# Designing a minibinder against a nucleotidyltransferase family protein

The target is a nucleotidyltransferase family protein from Actinomycetota.

Target sequence: MRFLTDDFVEFIECCAARDVRFLIVGGYALAAHGYPRATKDLDVWLMIDPENAERVVRALDDFGMGSLGLTAEDFLDPDIVVQLGYPPTRIDLLTSISGVRFDECWSNRVLVDVGEMSVGFISAEDLISNKRAAGGRGTPSSTRVRSAKRPDG

Starting minibinder: QEIVLDPEETERLFRRVLRAAGVSDEEFSFNDVSGLEGALKWKDGRPWLVVRYRDLKSGKSFINDAPLPQ

Here is the predicted structure of the unmutated complex.
């Protein structure tokens, strides 16, 4: 998966190592479906579940973010957004996205090789449903940072 | 370890973070949020700003963690 930076791959590895159930959504999911665009944020959609929430907290600690003081209860909140760092390496953790349900998107997920891992991405159809519900944007809207475009080289 | 900020200093420092992230005043307004809380934490020998707030338009709670610019 050549679109992902080392930081993103490392975060995904931390989640996988803790058996976190998650889906990649947003701009990198668009890229995986053949619609590359300049995107600087990795968008990670987390399943709301008590055991998964505990696993997320452990994965964050493994990644070096334990000092945030996040608890499992934070990841049971369907309305939380956690933003780590700055573009071009910002990671956004989401418990909900517009217009779609996690369990249905999980069933429809597309598996993409990322390093040595097989990682679930939102399907093209579910991503279209999400973007339509979000008004043409594929991420949380309220403080969504407009990413700087990646130069071609 | 952790330095809790008053609201004015939280807003001032978060504006620096938002600028470094390329967020315009049109994309984010402090008038659209409630419960703004901020703290500085030292990590890897540098200060990091942790900000929490609720976005009034979406109803979502945000936690932003980023190194202070510079």
């Amino acid at each position: 998966m050549r679109f992902l930076t080392d930081d993103f791959v490392e975060f995904i590895e931390c989640c996988a190592a803790r058996d976190v159930r998650f889906l990649i959504v947003g701009g990198y999911a668009l890229a995986a479906h053949g619609y590359p665009r300049a995107t600087k944020d990795l968008d990670v959609w987390l399943m709301i579940d008590p055991e998964n929430a505990e696993r997320v907290v452990r994965a964050l600690d493994d990644f070096g973010m334990g000092s945030l003081g996040l608890t499992a209860e934070d990841f049971l909140d369907p309305d939380i957004v956690v933003q780590l760092g700055y573009p071009p390496t910002r990671i956004d953790l989401l418990t909900s996205i517009s217009g779609v349900r996690f369990d249905e998107c999980w069933s429809n997920r597309v598996l993409v090789d990322v390093g040595e891992m097989s990682v679930g991405f939102i399907s093209a159809e579910d991503l279209i449903s999400n973007k339509r519900a979000a008004g043409g944007r594929g991420t949380p809207s309220s403080t969504r940072v407009r990413s700087a475009k990646r130069p071609d080289g | 370890q952790e330095i809790v900020l008053d609201p004015e200093e939280t807003e001032r420092l978060f504006r620096r973070v938002l600028r470094a992230a390329g967020v315009s005043d049109e994309e984010f307004s402090f008038n659209d949020v409630s419960g703004l809380e901020g703290a500085l934490k030292w990590k890897d020998g540098r200060p990091w700003l942790v900000v929490r707030y609720r976005d009034l338009k979406s109803g979502k709670s945000f936690i932003n963690d980023a190194p202070l610019p510079q």

All structures and changes in binding described here are computed predictions rather than measurements.

## 1. V17F and A20L

The first mutant enlarges binder residues Val17 and Ala20, which sit in helix 1 against the target's Tyr86. Together, V17F and A20L are predicted to be severely damaging, so the starting design remains the current lead. The binder shifts, and although Phe17 still reaches Tyr86, Leu20 finds no lasting contact. The added bulk may fit poorly around that ring, but neither replacement can be blamed alone.

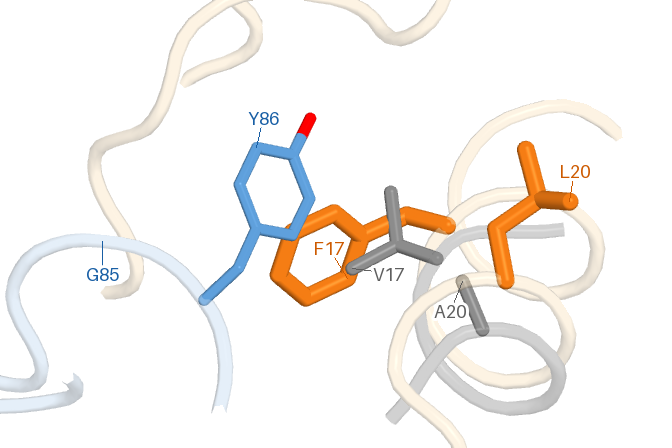
V17F and A20L beside target Gly85 and Tyr86, with old side chains in gray, new ones in orange and target residues in blue. Each close-up shows one of several predicted models, with close polar atoms joined by dashes; a bond that most other predictions lack is treated as absent in the text.

## 2. F62Q

Phe62, in the binder's strand 4, lies across target Val81 and Gln83. With F62Q, the modelled interface deteriorates sharply. Gln62 keeps Val81 but loses Gln83, and the binder moves, bringing its Glu2 against target Leu68 and its Trp48 against target Met65. These additions apparently cannot make up for the broad, flat surface of an aromatic ring.

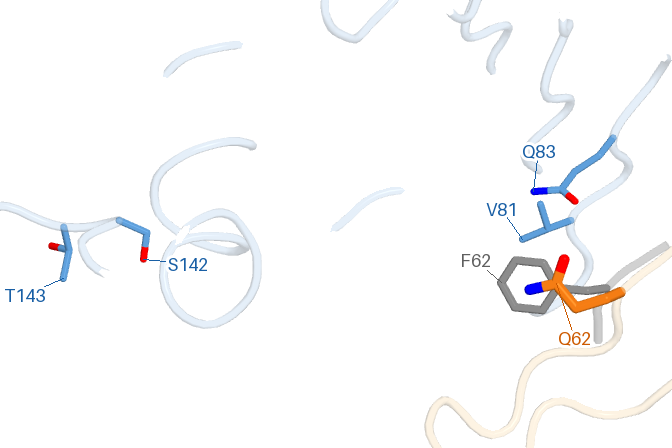
F62Q with target Val81, Gln83, Ser142 and Thr143.

## 3. V23K

V23K puts a charge in a binder loop where valine touches target Val145. The replacement is predicted to be tolerated, but brings no gain and is not kept. Lys23 has no persistent partner on the target, which suggests that the valine's contact contributes little.

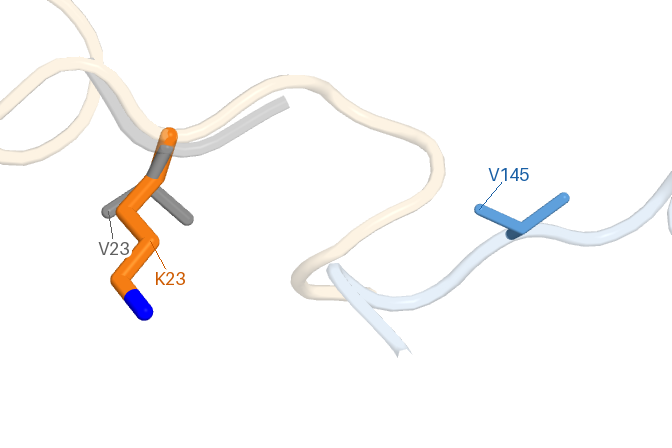
V23K next to target Val145.

## 4. A66Y

Binder Ala66 rests on target Gly85 and Tyr86, and A66Y gives this strand 4 position a large ring. Predicted binding is essentially unchanged, and alanine stays. Tyr66 has the same partners, while the binder's strand 2 picks up contacts with target Gly64, Ser67 and Leu68. There seems to be room for a ring, though the extra contacts bring no evident benefit.

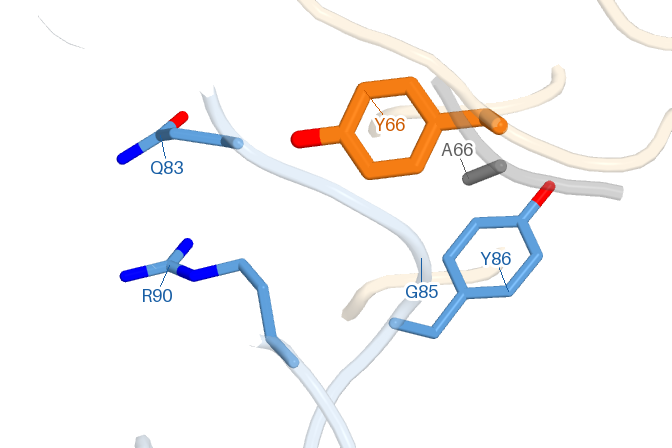
A66Y among target Gln83, Gly85, Tyr86 and Arg90.

## 5. N64R

N64R replaces a strand 4 asparagine that hydrogen-bonds to target Gln83. This mutant is expected to be a weaker binder and is dropped. Arg64 still bonds to Gln83 and also leans on it, but its positive charge comes close to target Arg90, making repulsion a likely cause. In the shifted pose, binder Lys43 and Trp48 reach target Gly64 and Met65, while binder Asp65 leaves target Leu68.

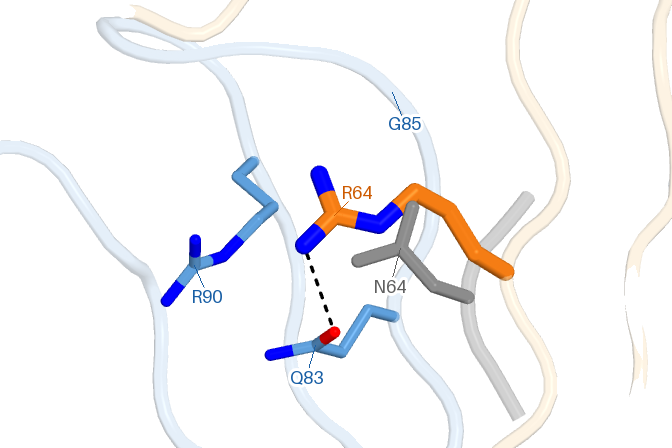
N64R with target Gln83, Gly85 and Arg90.

## 6. S61T

The backbone of binder Ser61 hydrogen-bonds to those of target Asp79 and Val81, pairing strand 4 with a target strand. S61T adds a methyl group to the side chain. The modelled interface improves, and this mutant becomes the current lead. The backbone bonds persist, and binder Trp48 now meets target Met65. Threonine's beta-branched side chain favors an extended backbone, so it may steady the strand pairing.

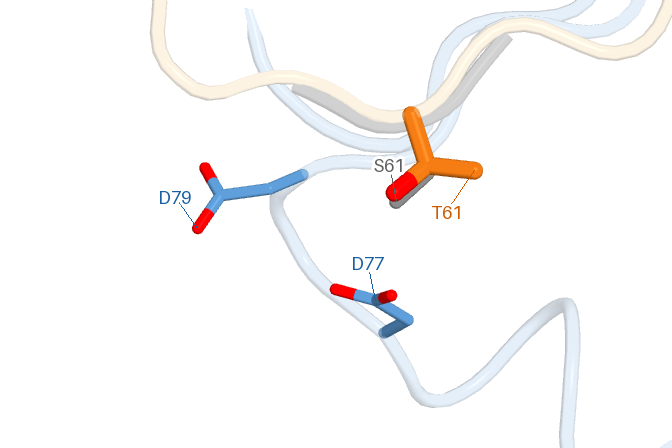
S61T near target Asp77 and Asp79.

## 7. N64Y and P67A

Two strand 4 residues change together: Asn64, which bonds to target Gln83, and Pro67, which sits against target Tyr86 and bonds to it through the backbone. N64Y with P67A is predicted to be tolerated without advantage, so neither is carried forward.

The pose changes, with Tyr64 lying against target Gln83 and Arg90 and bonding to the backbone of Gly85. Ala67 retains the backbone bond but loses the proline's packing. Gains and losses may cancel, although the pair cannot establish that.

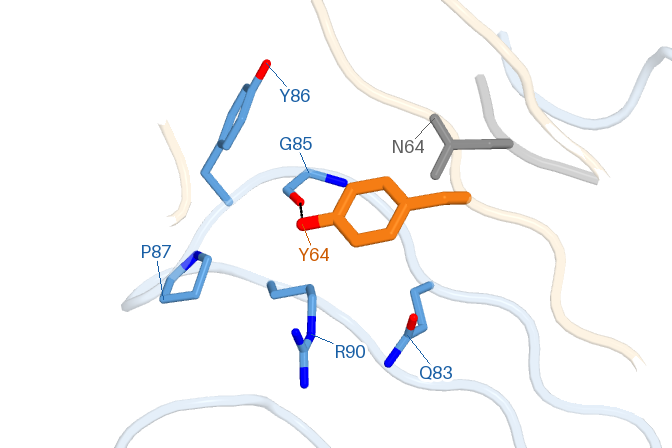
N64Y amid target Gln83, Gly85, Tyr86, Pro87 and Arg90.

## 8. F62Y

F62Y adds a hydroxyl to the binder ring covering target Val81 and Gln83. The modelled interface is about as good as before, and phenylalanine is retained. Tyr62 holds both partners, although binder Lys41 loses its bond to target Ser67 and binder Val50 parts from target Leu68. Set beside the glutamine result, this points to the aromatic ring as the important feature.

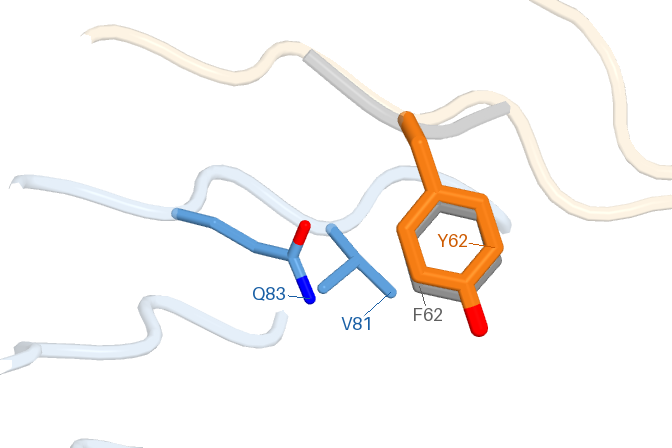
F62Y with target Val81 and Gln83.

## 9. W48F

In the current lead, Trp48 of strand 3 touches target Met65, and W48F shrinks its ring system. The mutant is expected to bind about equally well and is not adopted. The binder repositions, leaving Phe48 without a consistent target contact. The tryptophan's contact therefore looks dispensable, and is unlikely to explain the gain from S61T.

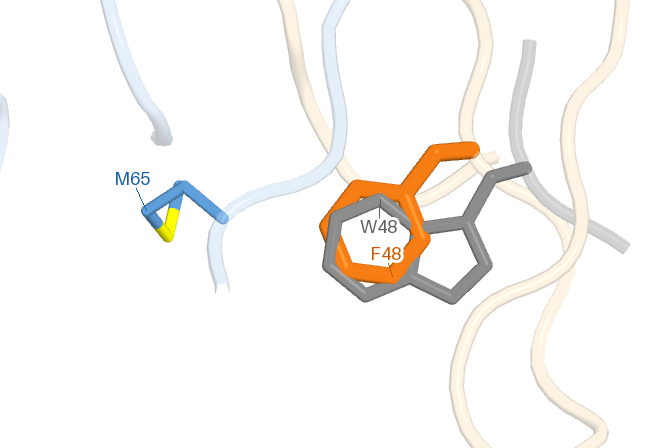
W48F beside target Met65.

## 10. K60S

Binder Lys60, in strand 4, lies against target Asp79. Shortening it with K60S is predicted to be damaging, so lysine stays. Ser60 only grazes target Asp79 and Arg146. Elsewhere, binder Thr61 gains contact with target Ile80 and binder Val50 loses target Leu68. Lysine probably offers both reach and a charge suited to the neighboring aspartate.

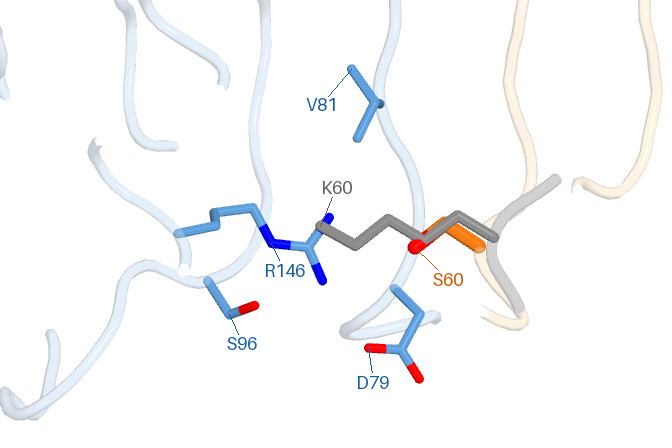
K60S with target Asp79, Val81, Ser96 and Arg146.

## 11. T61M

T61M puts a long, flexible side chain where binder Thr61 pairs with the backbone of target Asp79 and Val81. The modelled interface deteriorates, and the current lead stands. Met61 makes the same backbone bonds, but a salt bridge between binder Arg52 and target Asp74 disappears. Threonine now outperforms both serine and methionine, consistent with a benefit from beta branching.

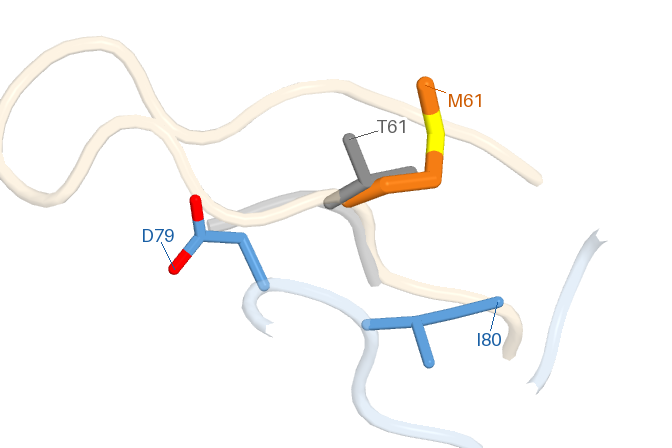
T61M alongside target Asp79 and Ile80.

## 12. A20Y and I63A

A20Y enlarges a helix 1 residue touching target Tyr86. I63A trims a strand 4 residue that nestles against target Leu70, Ile80 and Val82 and pairs with the backbone of Val81 and Gln83. The combination is predicted to be advantageous and becomes the current lead.

Tyr20 stays on Tyr86, while Ala63 keeps the backbone bonds but packs only against Val82. As the binder resettles, its Trp42 backbone bonds to target Ser67, its Lys41 lets go of that residue, and its Lys43 meets target Gly64 and Met65. Aromatic packing on Tyr86 may help, or the smaller Ala63 may permit a better seating, but the effects cannot be separated.

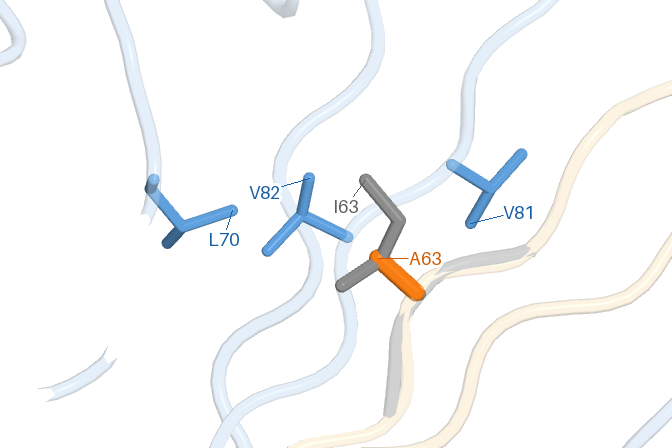
I63A with target Leu70, Val81 and Val82, the old binder superimposed on the new pose.

## 13. D65A

Binder Asp65 pairs with the backbone of target Gln83 and Gly85 and lies against target Leu68 and Leu84. D65A removes its carboxylate. The result is expected to be a stronger binder and takes over as the current lead.

Ala65 preserves the strand pairing without touching either leucine. Binder Arg52 gains a bond to the backbone of target Gly69, while binder Lys43 and Ala63 lose touch with target Leu68 and Val82, respectively. The likely benefit is that a charged group no longer has to shed water beside a hydrophobic patch.

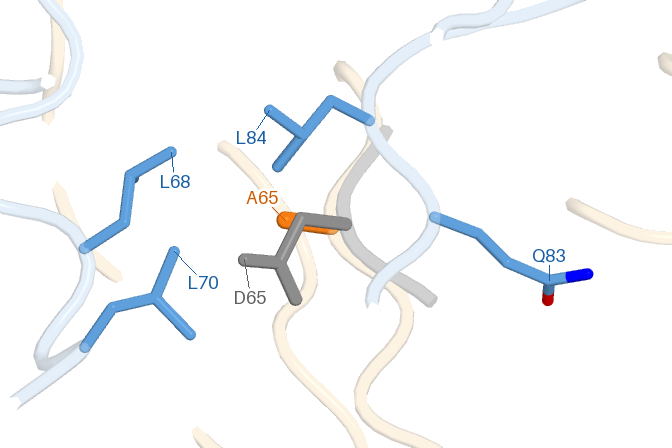
D65A among target Leu68, Leu70, Gln83 and Leu84.

## 14. E27S

Glu27 occupies a binder loop and has no stable target contact in the current lead. E27S makes no appreciable difference to predicted binding and is left out. Serine finds no partner either, as one might expect for a peripheral position.

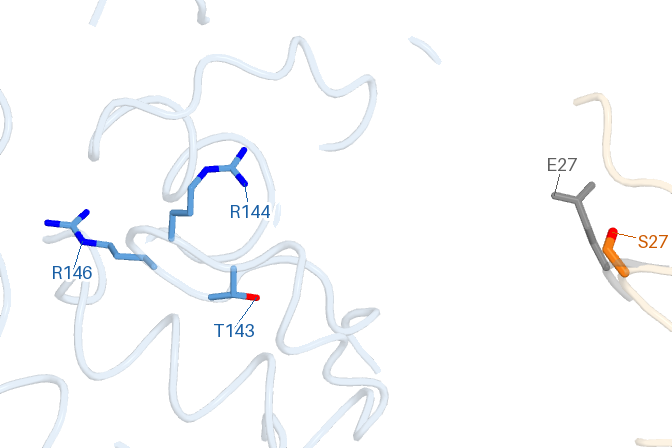
E27S with target Thr143, Arg144 and Arg146.

## 15. K43M and V50Y

K43M replaces the strand 2 lysine touching target Gly64 and Met65, and V50Y the strand 3 valine touching target Leu68. The pair is predicted to be tolerated, no more, and the current lead is unchanged. Met43 spans target Met65, Ser67 and Leu68, and Tyr50 remains on Leu68. Binder Lys41 gains hydrogen bonds to this target loop as binder Trp42 and Arg52 lose theirs, so one arrangement seems to be traded for an equivalent one.

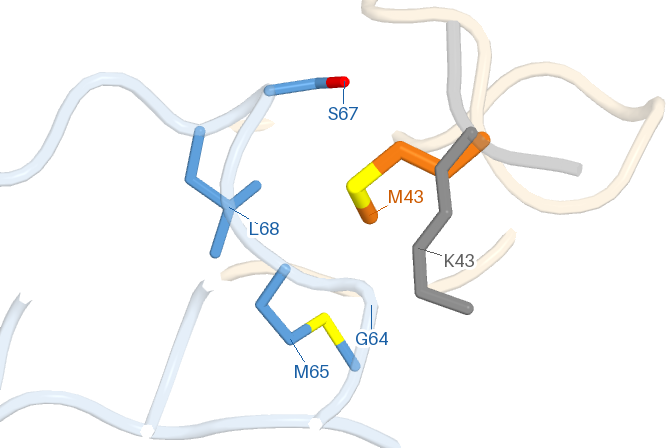
K43M beside target Gly64, Met65, Ser67 and Leu68.

## 16. K41L

Binder Lys41, in strand 2, leans on target Leu68, and K41L makes the side chain wholly hydrophobic. The modelled interface neither improves nor deteriorates, and lysine is kept. Leu41 touches the same residue, suggesting that lysine's aliphatic stem already does the job.

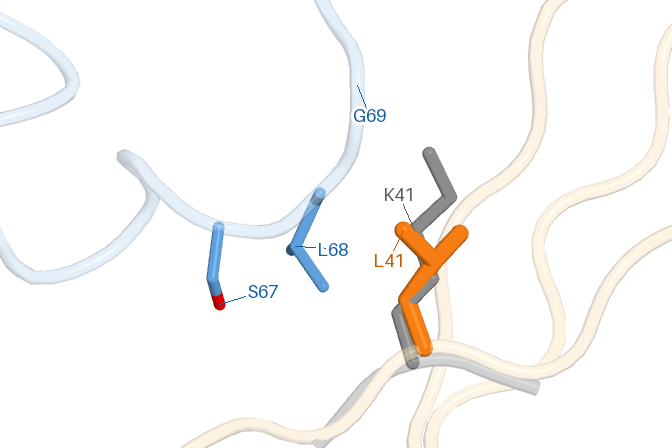
K41L near target Ser67, Leu68 and Gly69.

## The final design and what the target favors

The best design is mutant 13, which carries A20Y, S61T, I63A and D65A. It is expected to be a much stronger binder than the starting design, and its interface is predicted with confidence.

Final sequence: QEIVLDPEETERLFRRVLRYAGVSDEEFSFNDVSGLEGALKWKDGRPWLVVRYRDLKSGKTFANAAPLPQ

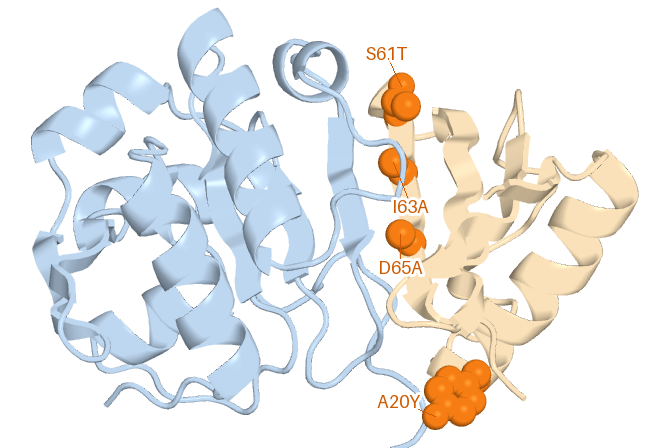
The final complex, with the target in pale blue, the binder in pale orange and side chains that differ from the start as orange spheres.

The predictions favor a binder whose strand 4 pairs with the target backbone between Asp79 and Gly85, through binder positions 61, 63 and 65. Along that strand they prefer a long, positive lysine at 60, a beta-branched threonine at 61, an aromatic ring at 62 and a small, uncharged alanine at 65. Alanine suffices at 63, at least alongside Tyr20.

On one flank, binder Val17, Tyr20, Ala21, Ala66 and Pro67 surround target Tyr86. On the other, strands 2 and 3 meet the target loop around Met65 and Leu68, and binder Arg52 forms a salt bridge with target Asp74. This second flank appears forgiving at binder positions 41, 43, 48 and 50, and the loop replacements at 23 and 27 matter little.

In the binder, the predictions argue against losing the ring at 62, shortening Lys60 to serine, exchanging Thr61 for methionine, or combining Phe17 with Leu20. They also disfavor a positive charge at 64, near target Arg90, and a carboxylate at 65, beside the target's leucines.